# A minibinder against a Bacillus recombinase family protein

The target is a recombinase family protein from Bacillus, and the chain used here may represent just one domain.

Target sequence: MKKVGYARVSAKDQSLDTQLIQLEKYGCDEIVSEKITGVSKERKLFELVEELNADDKIIVTKIDRLGRSTLQSIELVEKMNKKGIGLVILDMQMDTTTITGKLFFSIMSAFAEWERLNLLEKQERGIQAARLKGKHLGKPRQWNKAGMEEAIKMYEDERIVSEIVDITKVSRSALYRELKKRGIVRNEK

Starting binder, a three-helix design of 67 residues: SEEKVMRLAMEFKAQLEKVKETGSEEDKQKARDLFDELTAEGLKFFREEGGGPLFEKMVNEIVARFQ

In silico complex, binder last:
């Protein structure tokens, strides 16, 4: 069982030394730190989650060290739980390996899934509304950047191409041209 | 109680799988009812056991996104 402390600061967060002191008091086997600036992502955090094994733990001082929002942080916790990696949040005295912590994050995982389902419904409604407005706007482009990015995501998720075209209104030929341009392929099954 | 919160969490997860399978408004309404009940019971439980402020924060974030 390996205990890894994770510390980070953003452009407006000056608390790295405090985090390191708290993580050292906990007794971590190592501490990984990073600075998040501008549009940078938590690259070291994601690499750590990929490297650790079942029964290992990640320790943070606060849940917001895992992401910009609580719900985004729960997405990472779901990935950790799937791999059997424990999470300890010091300021809330939460540990996903305890009975209470398992229950807490089981509920939060379900709430995150519920929210994802609601987002899919909103996207479908928005696409339908744009189609109705398009009848009155003349000849719009075959697709826009947002529609193409969604279509590529759906393609990588192995959705049926005819479904992708129906939802995003990106034509089949436009989609395949962009996939070729980016070098994207997928498994047939 | 812990048992009640555990039962509601399991029921809610199962209902979410039904929503994914059927997409029906009836199944979505059952999920909403379970969300409300689980939220109320979870808030009481975690206020006593620790994690109440985080639980409330997460519920508020989800409710705000329904707007």

The site is mostly helical. Target Leu103, Phe104, Ile107, Met108, Phe111 and Trp114 form a hydrophobic stripe, with target Met92 and Met94 toward one end and the charged target residues Glu113, Glu115 and Glu121 toward the other.

Each trial alters the best design so far, called the template, and is compared with it. All structures, and every gain, loss or neutral effect described, are computed rather than measured.

## Around the hydrophobic stripe

Trial 1 changes Phe55 to Ile in the binder's third helix, and the modelled interface deteriorates. Phenylalanine rests against target Phe104, Ile107 and Met108, whereas isoleucine keeps only Phe104 and adds target Met94. The smaller, branched side chain probably covers the stripe less well.

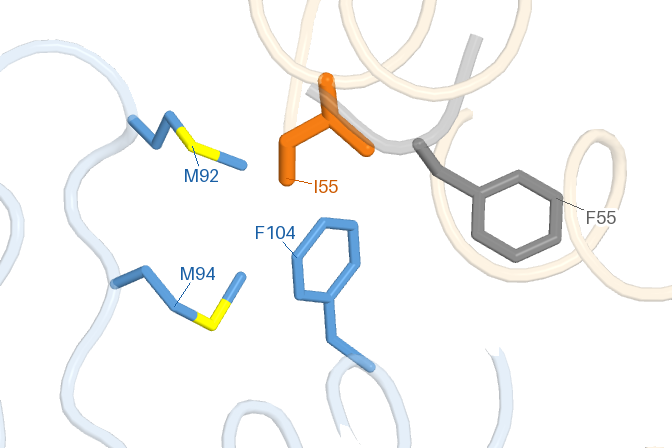
Phe55 to Ile beside target Met92, Met94 and Phe104, with the old side chain overlaid in gray, the new one in orange and target residues in blue. In every panel, a dashed line is a polar contact in that particular model; the text goes by what most predictions agree on, which may be fewer bonds.

Trial 2 pairs Arg32 to Val in the second helix with Ile62 to Tyr in the third, and is predicted to weaken binding. Valine gives up arginine's contact with target Trp114. Tyrosine retains target Phe111 and also reaches target Thr70, Ala112 and Glu115. Either lost packing or added bulk could be responsible.

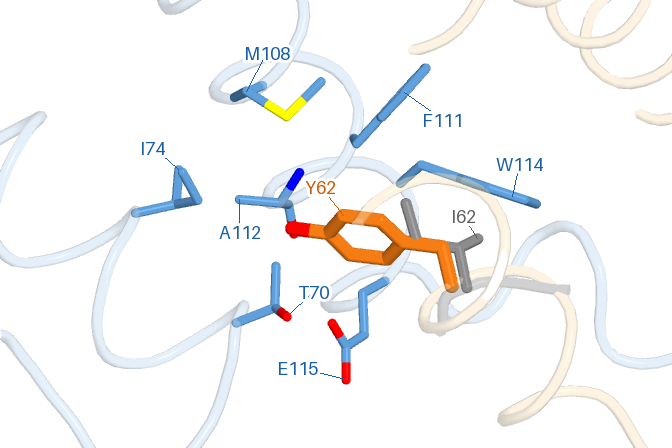
Ile62 to Tyr, overlaid among target Thr70, Ile74, Met108, Phe111, Ala112, Trp114 and Glu115.

With Phe12 to Leu and Lys20 to Trp, both in the first helix, the modelled interface deteriorates sharply in trial 3. Phenylalanine spans target Ala110, Phe111 and Trp114, but leucine meets only the alanine. Position 20 trades a salt bridge with target Glu113 and packing against target Leu117 for contact with target Arg116. The aromatic and electrostatic losses cannot be weighed separately.

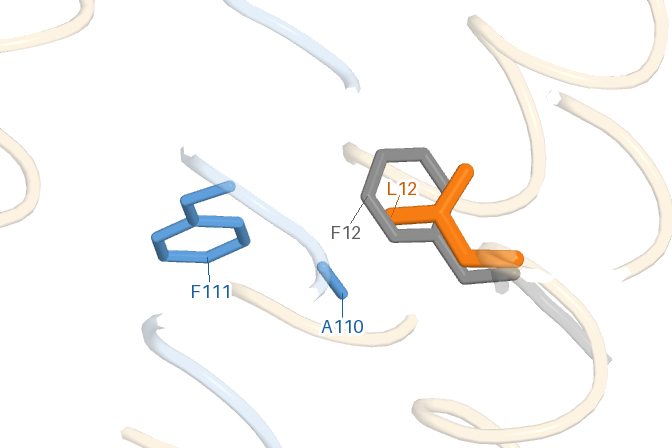
Phe12 to Leu, overlaid beside target Ala110 and Phe111.

Trial 4, Phe35 to Arg in the second helix, leaves predicted binding about the same. The ring lies against target Phe111 and Trp114, while arginine keeps only Phe111. Its hydrocarbon stem may supply enough nonpolar surface.

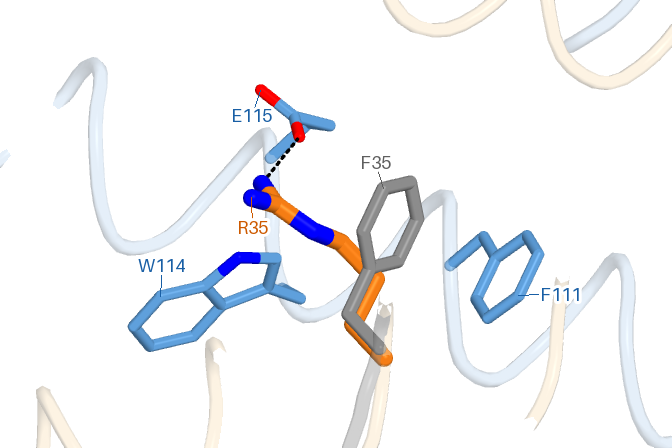
Phe35 to Arg with target Phe111, Trp114 and Glu115.

In trial 5, Met6 to Tyr in the first helix is likewise neutral in the model. Both side chains touch target Leu103, so the ring finds no additional partner.

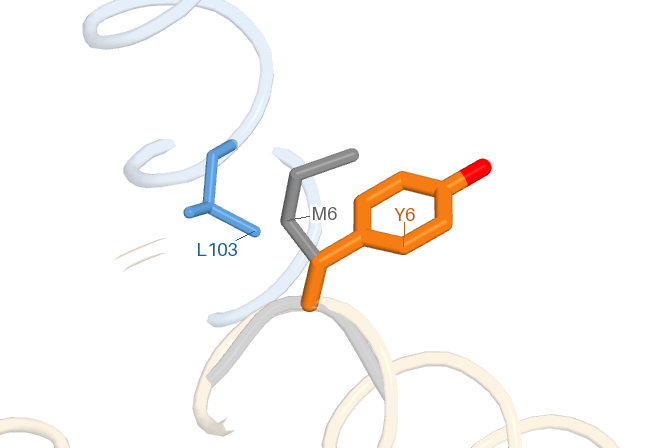
Met6 to Tyr, overlaid next to target Leu103.

Trial 6 makes the replacement Phe35 to Met, and the modelled interface holds steady. Methionine preserves the contacts with target Phe111 and Trp114, suggesting that a flexible nonpolar chain can stand in for the ring.

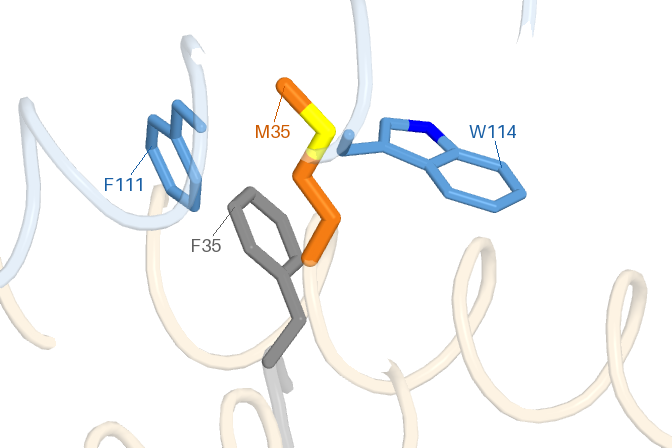
Phe35 to Met beside target Phe111 and Trp114.

Lys13 to Arg, in the first helix, has little predicted effect in trial 7. Both long side chains hydrogen-bond to target Ser106 and lie against it and target Ala110. Arginine adds a bond to the serine's backbone without evident benefit.

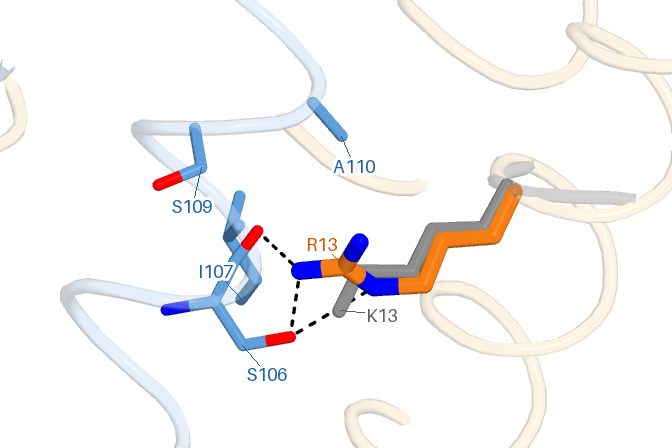
Lys13 to Arg, overlaid near target Ser106, Ile107, Ser109 and Ala110.

Trial 8 changes Phe35 to Val, with predicted binding essentially unchanged. Even this short side chain reaches target Phe111 and Trp114, further evidence that the position does not need an aromatic ring.

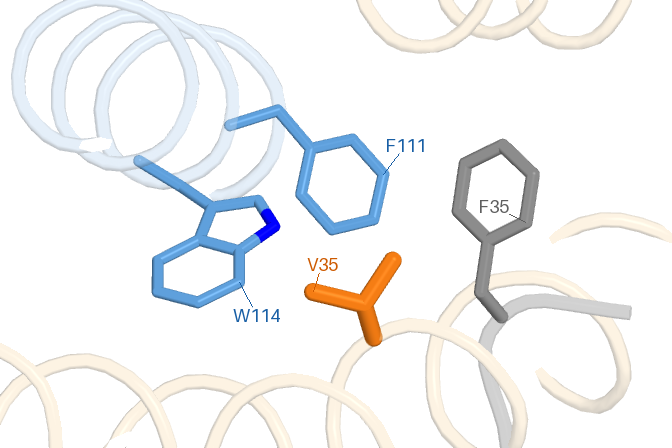
Phe35 to Val with target Phe111 and Trp114.

## The two ends of the third helix

Trial 9 changes Arg65 to Phe and is predicted to weaken binding greatly. Arginine packs against target Glu115 and forms a salt bridge with it, alongside a backbone hydrogen bond with target Lys122. Phenylalanine cannot pair with a charge, which may explain the decline, but the variant's placement is too uncertain to describe its contacts.

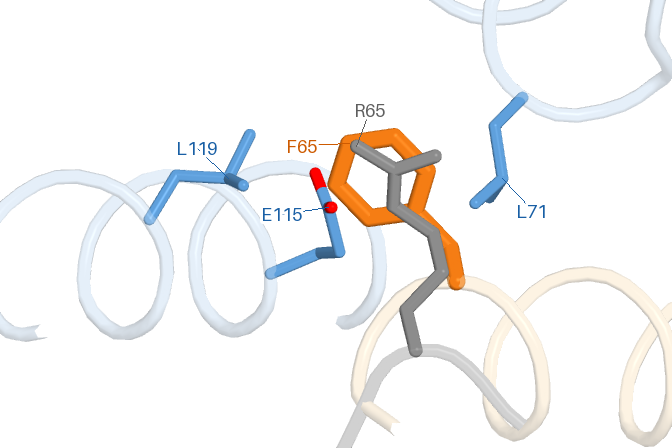
Arg65 to Phe, superimposed on the template's pose near target Leu71, Glu115 and Leu119.

Trial 10 changes Gly51 to Tyr, and the modelled interface improves. Glycine, at the start of the helix, only grazes the target. Tyrosine settles against target Met94, Thr100 and Phe104 and hydrogen-bonds to the backbone of target Gln93, apparently filling unused space. This variant becomes the template.

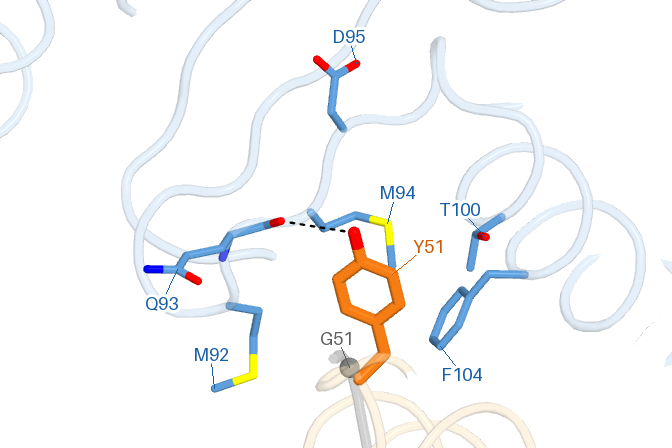
Gly51 to Tyr among target Met92, Gln93, Met94, Asp95, Thr100 and Phe104.

At the other end, Phe66 to Met in trial 11 is predicted to strengthen binding. Methionine keeps the ring's packing against target Trp114, Glu115 and Asn118, although a backbone hydrogen bond with target Lys122 disappears. Binder Arg65 gains a salt bridge with target Asp157 while nearing the like-charged target Arg159. A flexible chain may fit more easily, but these mixed changes leave the cause unclear. Met66 is carried forward.

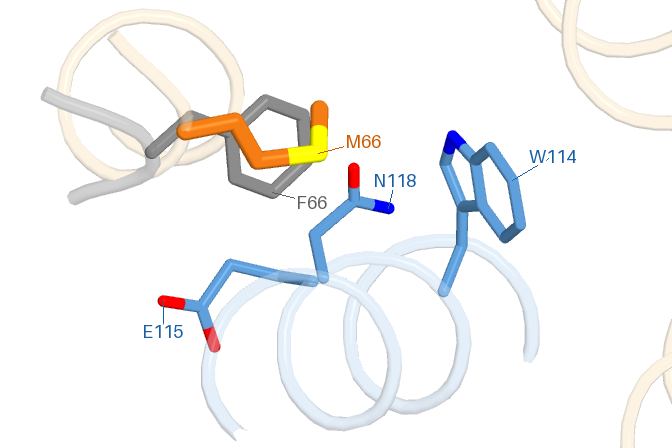
Phe66 to Met beside target Trp114, Glu115 and Asn118.

## The stripe and its margins

In trial 12, Ala9 to Asn in the first helix makes no appreciable difference to predicted binding. Alanine scarcely reaches target Ile107, whereas asparagine packs against it and hydrogen-bonds to target Ser106. The cost of removing water from the amide may offset that bond.

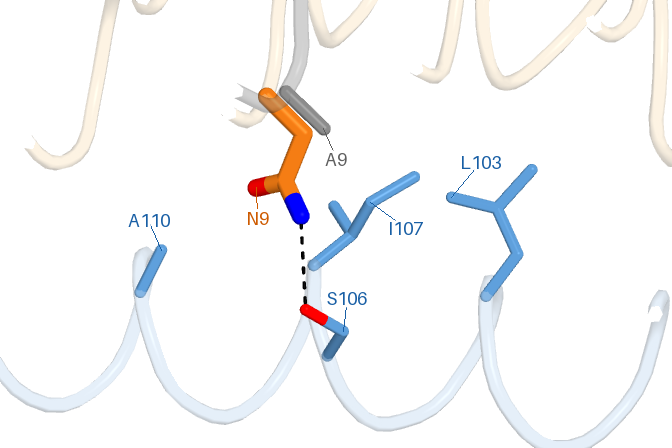
Ala9 to Asn with target Leu103, Ser106, Ile107 and Ala110.

Trial 13 combines Lys28 to His in the second helix with Phe55 to Trp, and the modelled interface improves. Histidine exchanges lysine's salt bridge with target Glu121 for a hydrogen bond and adds contact with target Trp114. Tryptophan retains target Phe104, Ile107 and Met108 and extends to target Phe111. Broader coverage of the stripe would fit the decline seen with isoleucine at position 55, although neither replacement is tested alone. Both enter the template.

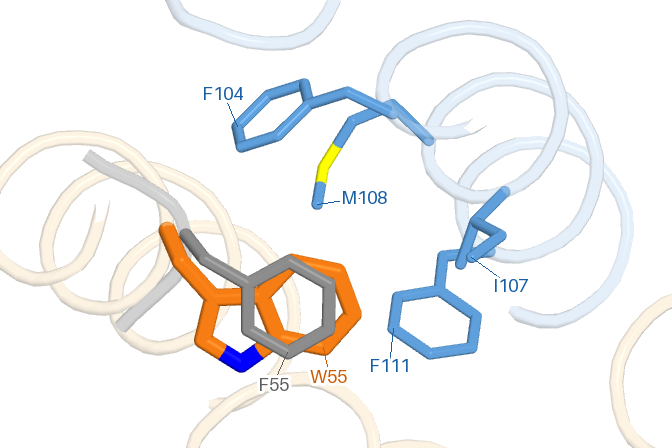
Phe55 to Trp against target Phe104, Ile107, Met108 and Phe111.

Trial 14 repeats Ala9 to Asn on this template, and the predicted effect is again neutral. Alanine now already contacts target Ile107, and asparagine's hydrogen bond to target Ser106 seems to add little.

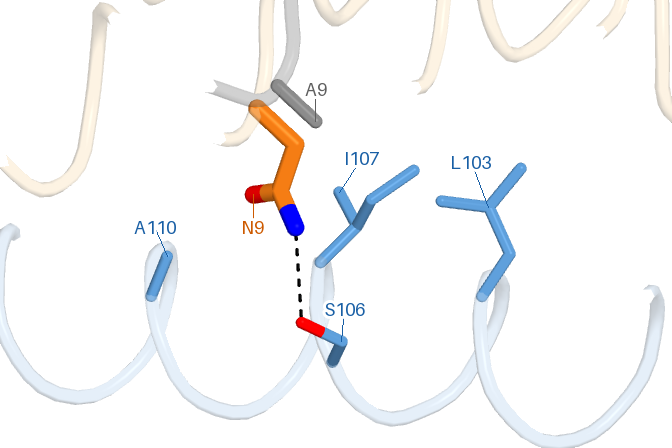
Ala9 to Asn near target Leu103, Ser106, Ile107 and Ala110.

With Glu2 to Leu at the start of the first helix, the modelled interface is about as good as before in trial 15. Glutamate only brushes target Ile99, Thr100 and Leu103, and leucine only the last of these. The position is probably too peripheral for added hydrophobicity to matter.

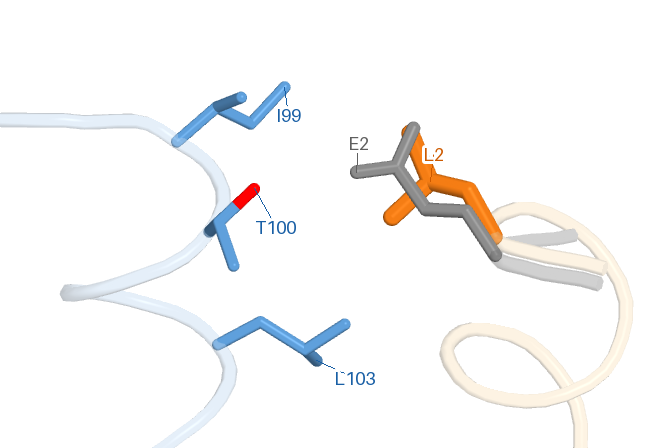
Glu2 to Leu near target Ile99, Thr100 and Leu103.

## The target's aromatic patches

Trial 16 joins Phe12 to Val with Met66 to Thr and is predicted to weaken binding substantially. Valine loses target Phe111 and Trp114 and hardly meets target Ala110. Threonine keeps target Glu115 but loses target Trp114 and Asn118. Both shorter side chains thus withdraw from the same tryptophan. As in trial 3, a large decline accompanies the loss of binder Phe12, but its share remains unknown.

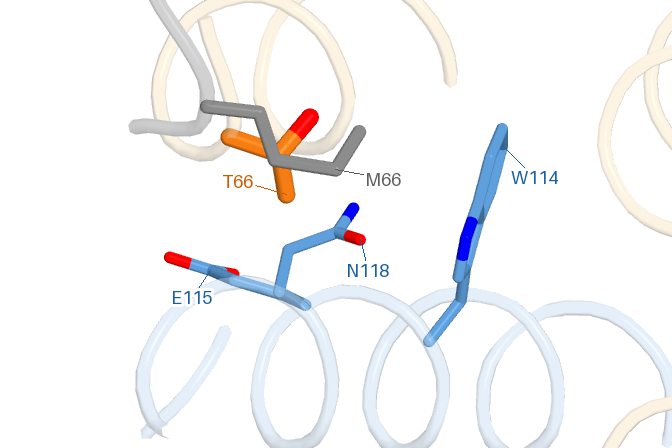
Met66 to Thr beside target Trp114, Glu115 and Asn118.

After Lys13 to Ile and Phe35 to Trp in trial 17, the modelled interface deteriorates markedly. Isoleucine keeps target Ala110 but loses the packing and hydrogen bond with target Ser106. Tryptophan touches target Phe111 and Trp114, as phenylalanine does. The missing polar contact, crowding by the larger ring, or both could be responsible.

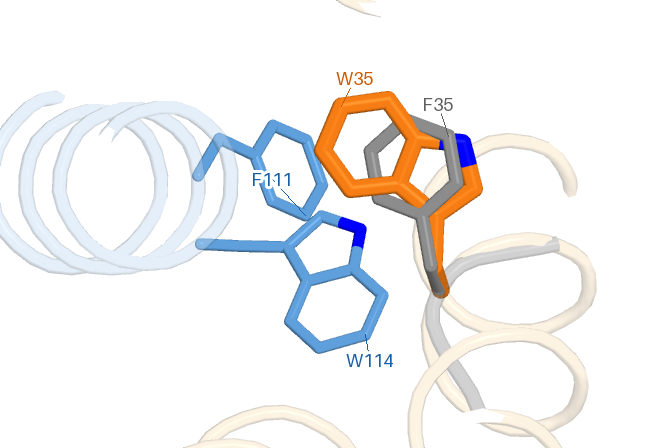
Phe35 to Trp, overlaid beside target Phe111 and Trp114.

Trial 18, Tyr51 to Leu, leaves predicted binding roughly level, and the template keeps tyrosine. Leucine retains target Met94 and Phe104 while giving up target Met92, Thr100 and the bond to target Gln93. The advantage over glycine therefore seems to come mainly from nonpolar packing.

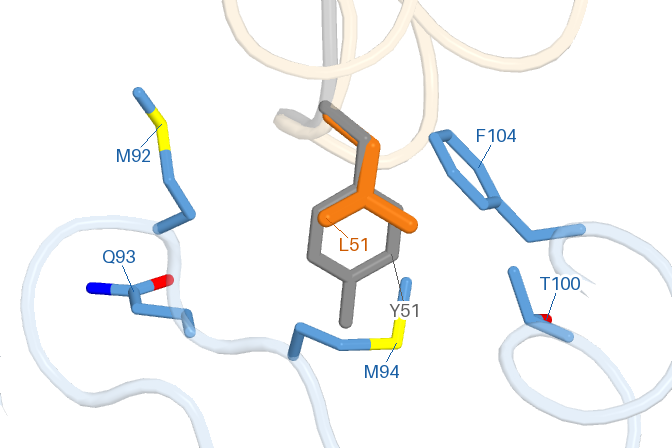
Tyr51 to Leu among target Met92, Gln93, Met94, Thr100 and Phe104.

## The interface as a whole

The best design comes from trial 13 and carries Lys28 to His, Gly51 to Tyr, Phe55 to Trp and Phe66 to Met. Its interface is confidently modelled and is predicted to be far better than that of the starting design.

Final sequence: SEEKVMRLAMEFKAQLEKVKETGSEEDHQKARDLFDELTAEGLKFFREEGYGPLWEKMVNEIVARMQ

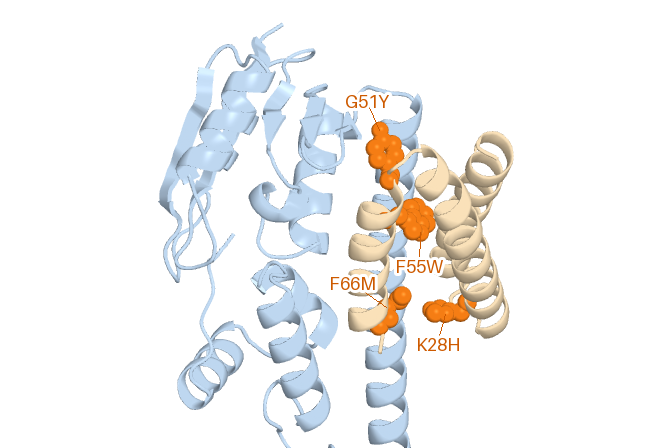
The final complex, with the target in pale blue, the binder in pale orange and side chains that differ from the start as orange spheres.

The predictions favor broad nonpolar coverage of the target from Met94 and Phe104 to Phe111 and Trp114. On the binder, this means tyrosine or leucine at position 51, a large aromatic at 55 and methionine at 66. Paired replacements also support phenylalanine at 12 and histidine at 28 together with tryptophan at 55. Along the polar margins, the models favor arginine at 65 near acidic target residues, lysine or arginine at 13 to reach target Ser106 and, tentatively, lysine at 20 opposite target Glu113.

Binder positions 2, 6 and 9 tolerate the replacements tried, and 35 accepts arginine, methionine or valine. The predictions argue against glycine at 51, isoleucine at 55 and phenylalanine at 65. With less certainty about the individual causes, they also discourage shrinking the side chains at 12, 32 or 66, removing the polar tip at 13, and placing bulkier rings at 20, 35 or 62.